User: The target is an archaeal heavy-metal-associated domain-containing protein: MDHVVHQLQITGMSCGGCSSRLKGVLENHPEVLAADVSHSTDSGTITTSENISVQEVMTVIENAGFSASQ
The starting binder is an antibody Fv: VH: QVQLQQSGPELVRPGASVKMSCKASGYTFSDYYTHWVKQRPGQALEWIGMINGGSGYTTLNQKFRGKATLNVDKSSNTAYMQLSSLTSEDSAVYYCARDDRVLDYWGQGTTLTVSS VL: DIQMTQSPASLSASVGETVTITCRASENIFGVLTWYQQKQGKSPQLLVYNADKLAEGVPSRFSGSGSGTQFSLKINSLQPEDFGGYFCQHLYALPSTFGGGTKLEVK

Folding the sequences together gives this model.
């Protein structure tokens, strides 16, 4: 199984709702295998196939209304 | 029981401003974004923007910049939206909604009528 | 911005019939699509999230399907309380956008 693990800083999440929404947005993407996002650490561990770049993942996060950096 | 109670209907003249409210109960308001949505008959609903109930951080649809201003008062668990320089195009029902994965709970709506 | 196109705009049906409403997104939104019911003069009520997940308390006669750009809401064996408005929304990217709505009327 070929997968890539991305460690990202993610800000703008809330503890009750927006972490859950962002997880949902990321995990709906077929190239995203898992999204473990945490508002408490302002971070996420996003596991993907080799067919999506970290820049594409960050764009998804930013288009959903959050800030992402490596 | 999650509930969003919006302020009553408004009848205003063109050029005025109006401020409407959305009072939350049954959940920790400061943990959620609240969204605002405009509904006119015969048109699709329009997303105005969202505001973080805790920080007050706001993201606004570019279409509503200069028109809408969003604020929160954490001590009263209330989100506010002000609409400025009103025209007949602003006559609509305005909803607030809680962001929990999706917009799961909506207020009852505030009807704004702008009439000369 | 991602455009949502909903059809039909209105639909007449009888109690007991099965109907399908569709939404098309102008760009890939994967599965990030929500369906709402709105009765005349009332606020929207959540029906389906993530394209095919029923919200709590929603009867199993409702079902959602689709991914990418094509989505459907199906209502099996219509009940009298099912007549009213329906619309879709995506929350994949900001600004969020909505379908134009479908008015489901009793024949």
């Amino acid at each position: 199984m070929d997968h890539v693990v991305h460690q990202l800083q993610i800000t703008g999440m809330s503890c009750g709702g927006c972490s859950s929404r962002l997880k949902g947005v990321l995990e709906n993407h077929p190239e995203v295998l898992a999204a473990d996002v945490s508002h408490s650490t302002d971070s996420g561990t996003i596991t993907t196939s080799e067919n999506i770049s970290v820049q594409e993942v960050m764009t998804v996060i930013e288009n959903a209304g959050f800030s992402a950096s490596q | 029981q999650v509930q969003l109670q919006q302020s009553g209907p408004e009848l205003v003249r063109p050029g005025a401003s109006v401020k409407m409210s959305c009072k939350a109960s049954g959940y920790t308001f400061s943990d959620y974004y609240t969204h605002w949505v405009k509904q006119r008959p015969g048109q699709a609903l329009e997303w105005i923007g969202m505001i973080n109930g805790g920080s007050g951080y706001t993201t606004l649809n570019q279409k509503f910049r200069g028109k809408a201003t969003l604020n929160v008062d954490k001590s009263s668990n209330t989100a506010y939206m002000q609409l400025s320089s009103l025209t007949s195009e602003d006559s609509a029902v305005y909803y607030c909604a809680r962001d929990d994965r999706v917009l799961d709970y909506w207020g009852q709506g505030t009807t704004l009528t702008v009439s000369s | 911005d991602i455009q949502m196109t909903q059809s039909p705009a209105s639909l007449s049906a009888s109690v007991g019939e099965t109907v399908t409403i569709t939404c098309r997104a102008s760009e890939n939104i994967f599965g990030v699509l929500t369906w709402y019911q709105q009765k005349q003069g009332k606020s929207p009520q959540l029906l389906v999230y993530n394209a095919d997940k029923l919200a709590e308390g929603v009867p199993s006669r409702f079902s959602g399907s689709g991914s990418g750009t094509q989505f459907s809401l199906k209502i099996n064996s219509l009940q009298p309380e099912d007549f009213g408005g329906y619309f879709c929304q995506h929350l994949y990217a900001l600004p969020s956008t909505f379908g134009g709505g479908t008015k489901l009327e009793v024949k």
Where do they meet?

Reply: The structures and binding outcomes here are all computed predictions, not measurements. Numbering runs sequentially along each chain. The heavy-chain loops cover the target's Gly12 to Arg21, where a loop enters a helix, and heavy-chain Asp99 forms a salt bridge with target Arg21. The light-chain loops meet target Val25 to Pro30 and Asn63 to Gly65.

User: Is the candidate with heavy-chain Y33P and light-chain L91Y and L94N stronger, weaker or unchanged?

Reply: It is predicted to be much weaker, so the start remains the working design. Heavy-chain Tyr33 originally hydrogen-bonds to target Gly12's backbone and touches Cys18, while light-chain Leu94 rests on target Ala64 and Gly65 and Leu91 grazes target Arg21. Proline cannot supply tyrosine's hydroxyl, but the candidate has no reliable placement, leaving the cause open.

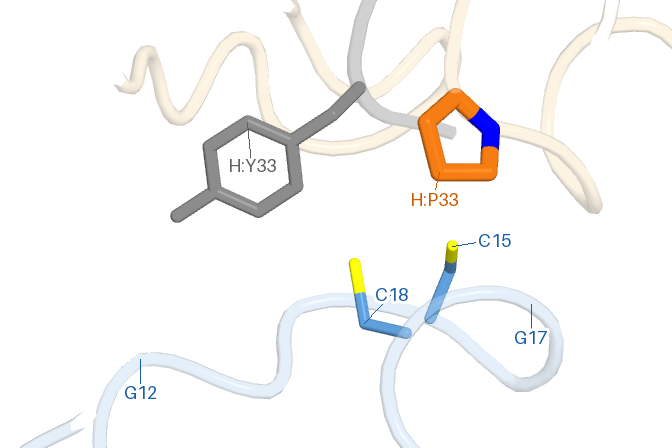
Heavy-chain Y33P near target Gly12 and Cys18, with the old side chain gray, the new one orange and target residues blue. In every panel, a dashed line is a polar contact in that particular model; some don't hold up in repeat predictions, and the text doesn't count them.

User: Do heavy-chain Y32W and R101Y with light-chain F30Y bind more tightly or more loosely?

Reply: More tightly in the prediction, and this becomes the working design. Heavy-chain Trp32 covers target Gly16 as well as Gly17. Heavy-chain Tyr101 lies against target Ser20, Arg21 and Gly24, where arginine hardly made contact. Light-chain Tyr30 keeps the ring's contacts and adds a hydrogen bond to target His29. Any of the three could contribute.

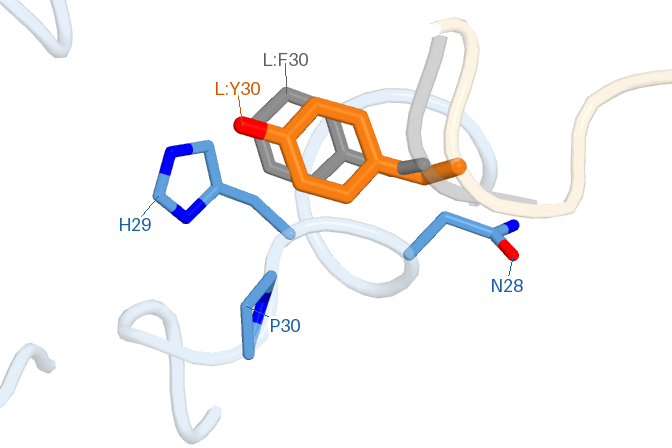
Light-chain F30Y beside target Asn28, His29 and Pro30.

User: Which binds better, the working design or a candidate with light-chain G31N, N50A and L91D?

Reply: The working design, by a wide predicted margin. Light-chain Gly31 and Asn50 both hydrogen-bond to target Asn28, and light-chain Leu91 leans on target Arg21. Alanine removes a polar partner and aspartate replaces a nonpolar surface, but no dependable complex emerges to show which matters.

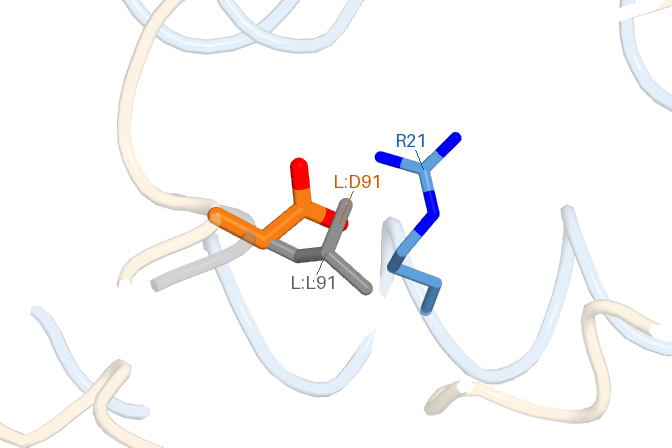
Light-chain L91D near target Arg21, with the candidate laid onto the earlier design's pose.

User: Is binding preserved, improved or reduced after heavy-chain D99E?

Reply: Predicted binding improves, and the edit is carried forward. Glutamate keeps the salt bridge with target Arg21 and also packs against that residue. Its extra methylene probably lets the same charge reach the arginine more comfortably.

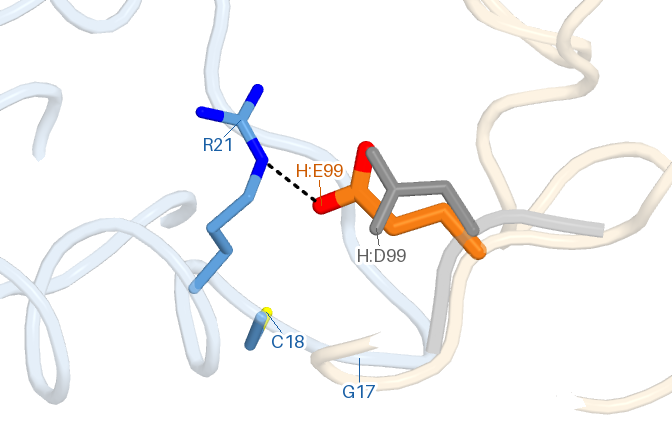
Heavy-chain D99E near target Gly17, Cys18 and Arg21.

User: What is your verdict on heavy-chain Y57G and Y101F with light-chain L91Y?

Reply: A hindrance to predicted binding, so they are dropped. Heavy-chain Gly57 gives up a faint contact with target Gly65. Heavy-chain Phe101 keeps the ring's packing but lacks the backbone hydrogen bond that Tyr101 now makes to target Ser20. Light-chain Tyr91 still meets target Arg21. The missing bond may matter, though it is not isolated.

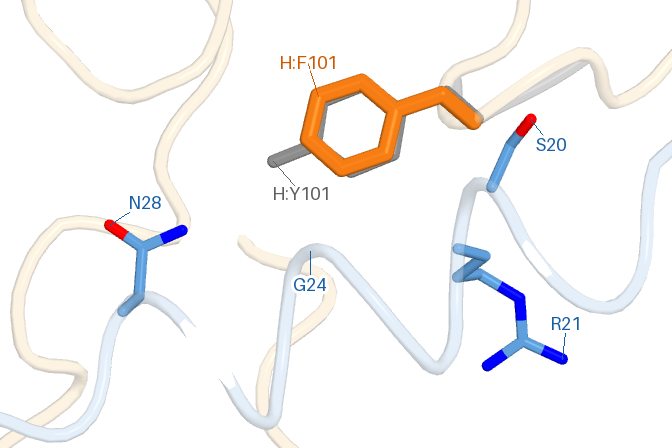
Heavy-chain Y101F beside target Ser20, Arg21 and Gly24.

User: Explain what light-chain G31Y does to binding.

Reply: It severely impairs predicted binding and is not kept. Glycine's backbone hydrogen bond to target Asn28 gives way to tyrosine packing against that residue. The ring may prevent the loop from approaching closely enough to make the bond.

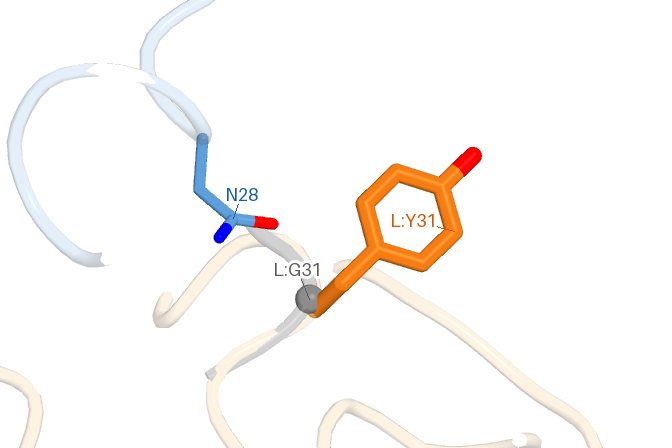
Light-chain G31Y beside target Asn28.

User: How would you class heavy-chain F29I with light-chain L91I: stronger, weaker or unchanged?

Reply: Much stronger, as modelled, making this the working design. Heavy-chain position 29 has no consistent target contact with either side chain, and light-chain Ile91 touches target Arg21 just as leucine did. The differences lie elsewhere: heavy-chain Asp31 trades contacts with target Cys15 and Gly16 for backbone hydrogen bonds to Gly17 and Cys18, and heavy-chain Tyr33 gains target Phe66. The loop may be seated better, but neither edit can be credited alone.

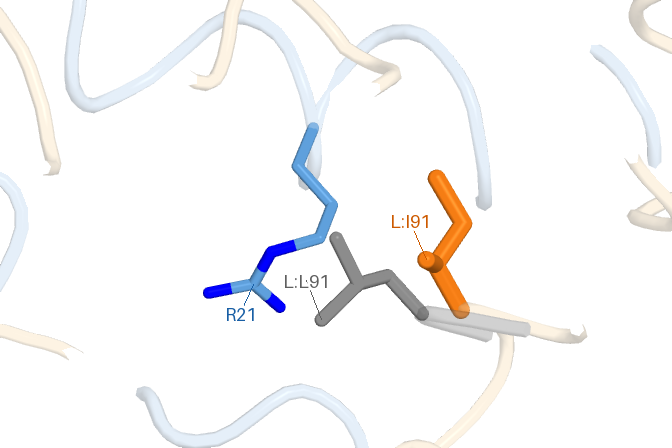
Light-chain L91I beside target Arg21.

User: Is the candidate with heavy-chain S30N, E99Y and Y101L tighter or looser?

Reply: Far looser by prediction, so it is set aside. Heavy-chain Ser30 only brushes target Cys15, but the other edits remove the charge paired with target Arg21 and the ring lying over it. Losing both is a plausible cause, though the new contacts cannot be placed with confidence.

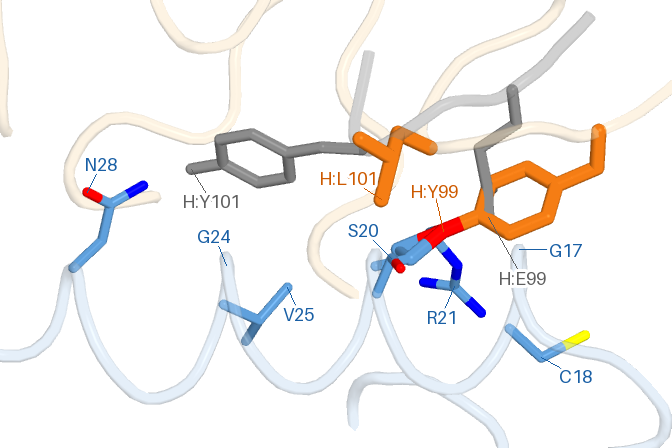
Heavy-chain Y101L and E99Y near target Ser20, Arg21 and Gly24.

User: Compare the working design with one carrying heavy-chain D31V and light-chain Y30H and G31D.

Reply: The working design is expected to bind far better and stays. All three original residues make hydrogen bonds: heavy-chain Asp31 to target Gly17 and Cys18, light-chain Tyr30 to target His29, and light-chain Gly31 to target Asn28. Backbone bonds depend on loop shape, which new side chains could disturb, but the candidate's position is too uncertain to tell.

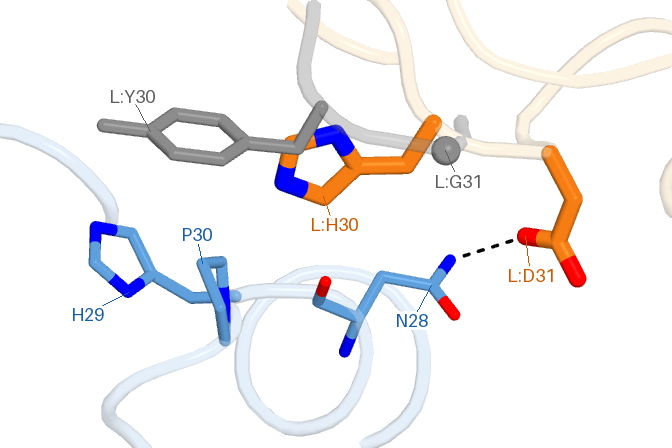
Light-chain Y30H and G31D near target Asn28, His29 and Pro30.

User: Do heavy-chain E99D and light-chain Y92K preserve, improve or reduce binding?

Reply: They sharply reduce predicted binding and are discarded. No trustworthy arrangement emerges. Aspartate shortens the reach toward target Arg21, yet it forms that salt bridge in earlier designs. Suspicion therefore also falls on lysine, which puts a charge where light-chain Tyr92 covers the target's nonpolar Val25.

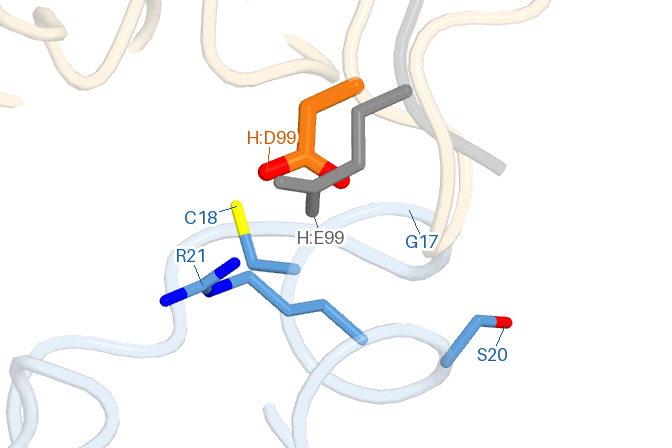
Heavy-chain E99D near target Ser20 and Arg21.

User: Are heavy-chain Y33E and Y101I a help, a hindrance or neither?

Reply: A major hindrance in the model, so both tyrosines stay. Heavy-chain Glu33 keeps target Cys18 but loses Phe66, and heavy-chain Ile101 packs only against target Ser20. Heavy-chain Asn52 also swaps its hydrogen bonds with the target's Gly12 and Met13 backbone for one to Ser14. The smaller side chains seem unable to cover what the rings do.

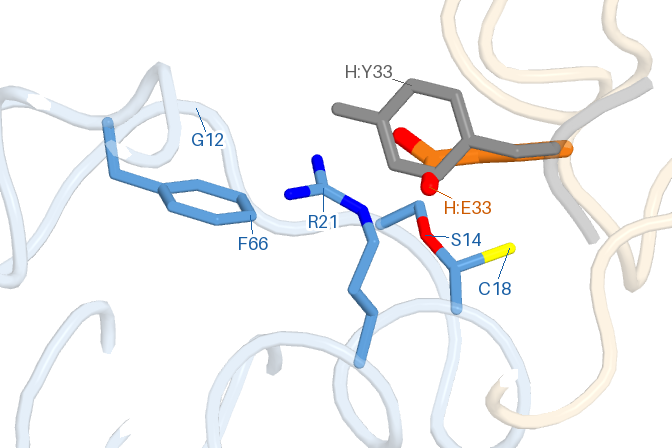
Heavy-chain Y33E near target Cys18, Arg21 and Phe66.

User: What do heavy-chain G54R and Y101F with light-chain G31R do to binding?

Reply: They greatly impair computed binding and are not adopted. Heavy-chain Arg54 gains packing on target Ser14 and Cys15, and heavy-chain Phe101 reaches target Val25. However, the backbone bonds from heavy-chain position 101 to target Ser20 and from light-chain position 31 to target Asn28 disappear. The added contacts apparently do not compensate.

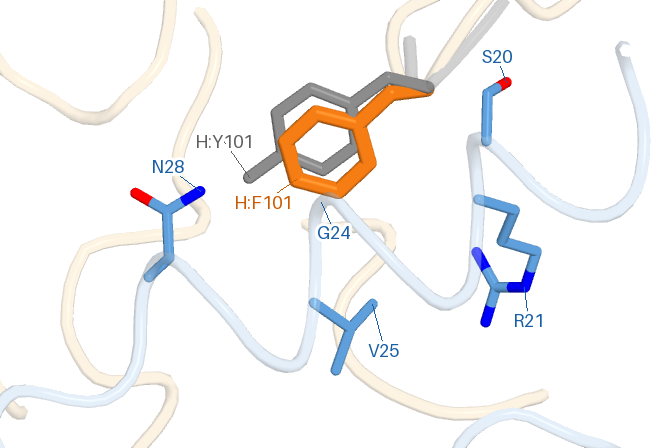
Heavy-chain Y101F near target Ser20, Arg21, Gly24 and Val25.

User: Is heavy-chain Y101G a stronger binder, a weaker one or no different?

Reply: A far weaker one, by prediction, and it is dropped. Glycine only skims target Gly17, Ser20 and Arg21, losing tyrosine's packing and backbone bond. Heavy-chain Asp31 also loses its bonds to target Gly17 and Cys18. As a lone edit, this suggests that the ring helps position the wider interface.

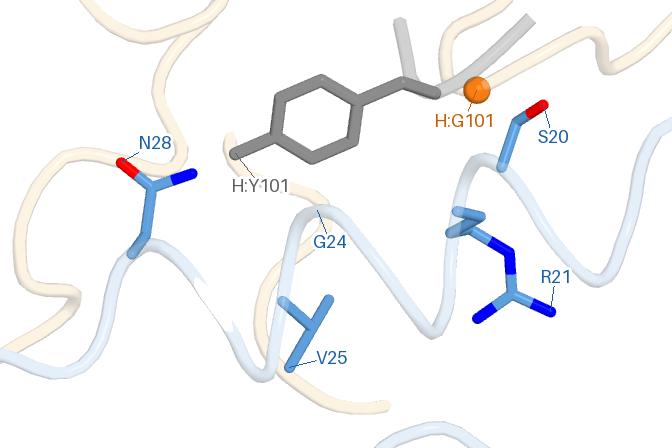
Heavy-chain Y101G near target Ser20, Arg21 and Gly24.

User: Do light-chain G31Q, Y92S and L94V make a tighter or looser binder?

Reply: A much looser one in the model, leaving the working design unchanged. Light-chain Gln31 and Val94 retain the backbone bonds to target Asn28 and Asn63, respectively. But light-chain Ser92 scarcely reaches target Val25, and Val94 no longer packs against target Ala64 and Gly65. Reduced nonpolar coverage is a likely contributor.

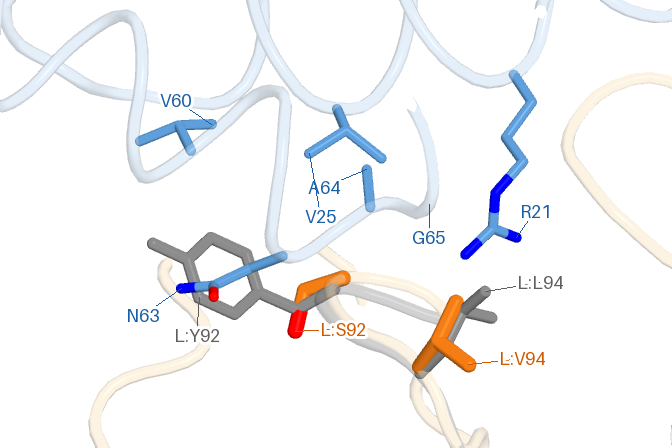
Light-chain L94V and Y92S near target Val25, Asn63, Ala64 and Gly65.

User: Which binds more tightly, the working design or one with heavy-chain W32Y and Y101R and light-chain Y30F?

Reply: The working design, by a large computed margin. Heavy-chain Tyr32 still touches target Gly17, but light-chain Phe30 loses the hydrogen bond to target His29. Heavy-chain Arg101 bonds to target Gly17's backbone and touches Ser20, while giving up packing on Arg21 and Gly24. Undoing these three earlier edits supports their joint value without separating them.

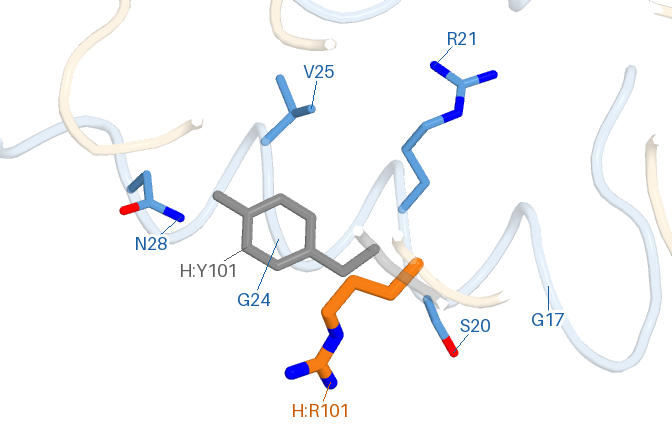
Heavy-chain Y101R near target Gly17, Ser20, Arg21 and Gly24.

User: Which design is best overall?

Reply: The one with heavy-chain F29I, Y32W, D99E and R101Y and light-chain F30Y and L91I. It has a confidently modelled interface and is predicted to bind far better than the start: VH: QVQLQQSGPELVRPGASVKMSCKASGYTISDWYTHWVKQRPGQALEWIGMINGGSGYTTLNQKFRGKATLNVDKSSNTAYMQLSSLTSEDSAVYYCAREDYVLDYWGQGTTLTVSS VL: DIQMTQSPASLSASVGETVTITCRASENIYGVLTWYQQKQGKSPQLLVYNADKLAEGVPSRFSGSGSGTQFSLKINSLQPEDFGGYFCQHIYALPSTFGGGTKLEVK

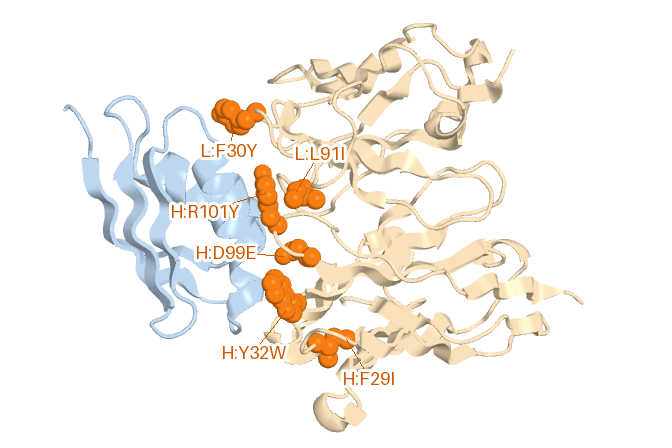
The final complex, with the target pale blue, the binder pale orange and side chains that differ from the start as orange spheres.

User: What does this target want from a binder?

Reply: The predictions favor surrounding target Arg21 with a long acidic side chain at heavy-chain 99, tyrosine at heavy-chain 101, and nonpolar support from heavy-chain Met50 and light-chain Ile91. That isoleucine's benefit is seen only together with heavy-chain Ile29.

Near target Gly12 to Cys18, they favor aromatic rings at heavy-chain 32 and 33, with heavy-chain Asp31 and Asn52 bonding to the target backbone. On the light-chain side, they favor Tyr30 at target His29, Gly31 and Asn50 at target Asn28, Tyr92 over target Val25, and Leu94 along target Asn63 to Gly65.

The clearest things to avoid are a bulky ring at light-chain 31 and stripping the ring from heavy-chain 101. Removing the charge at heavy-chain 99, or replacing heavy-chain Tyr33 or light-chain Tyr92 with nonaromatic residues, also looks unfavorable, though that evidence comes only from combined edits.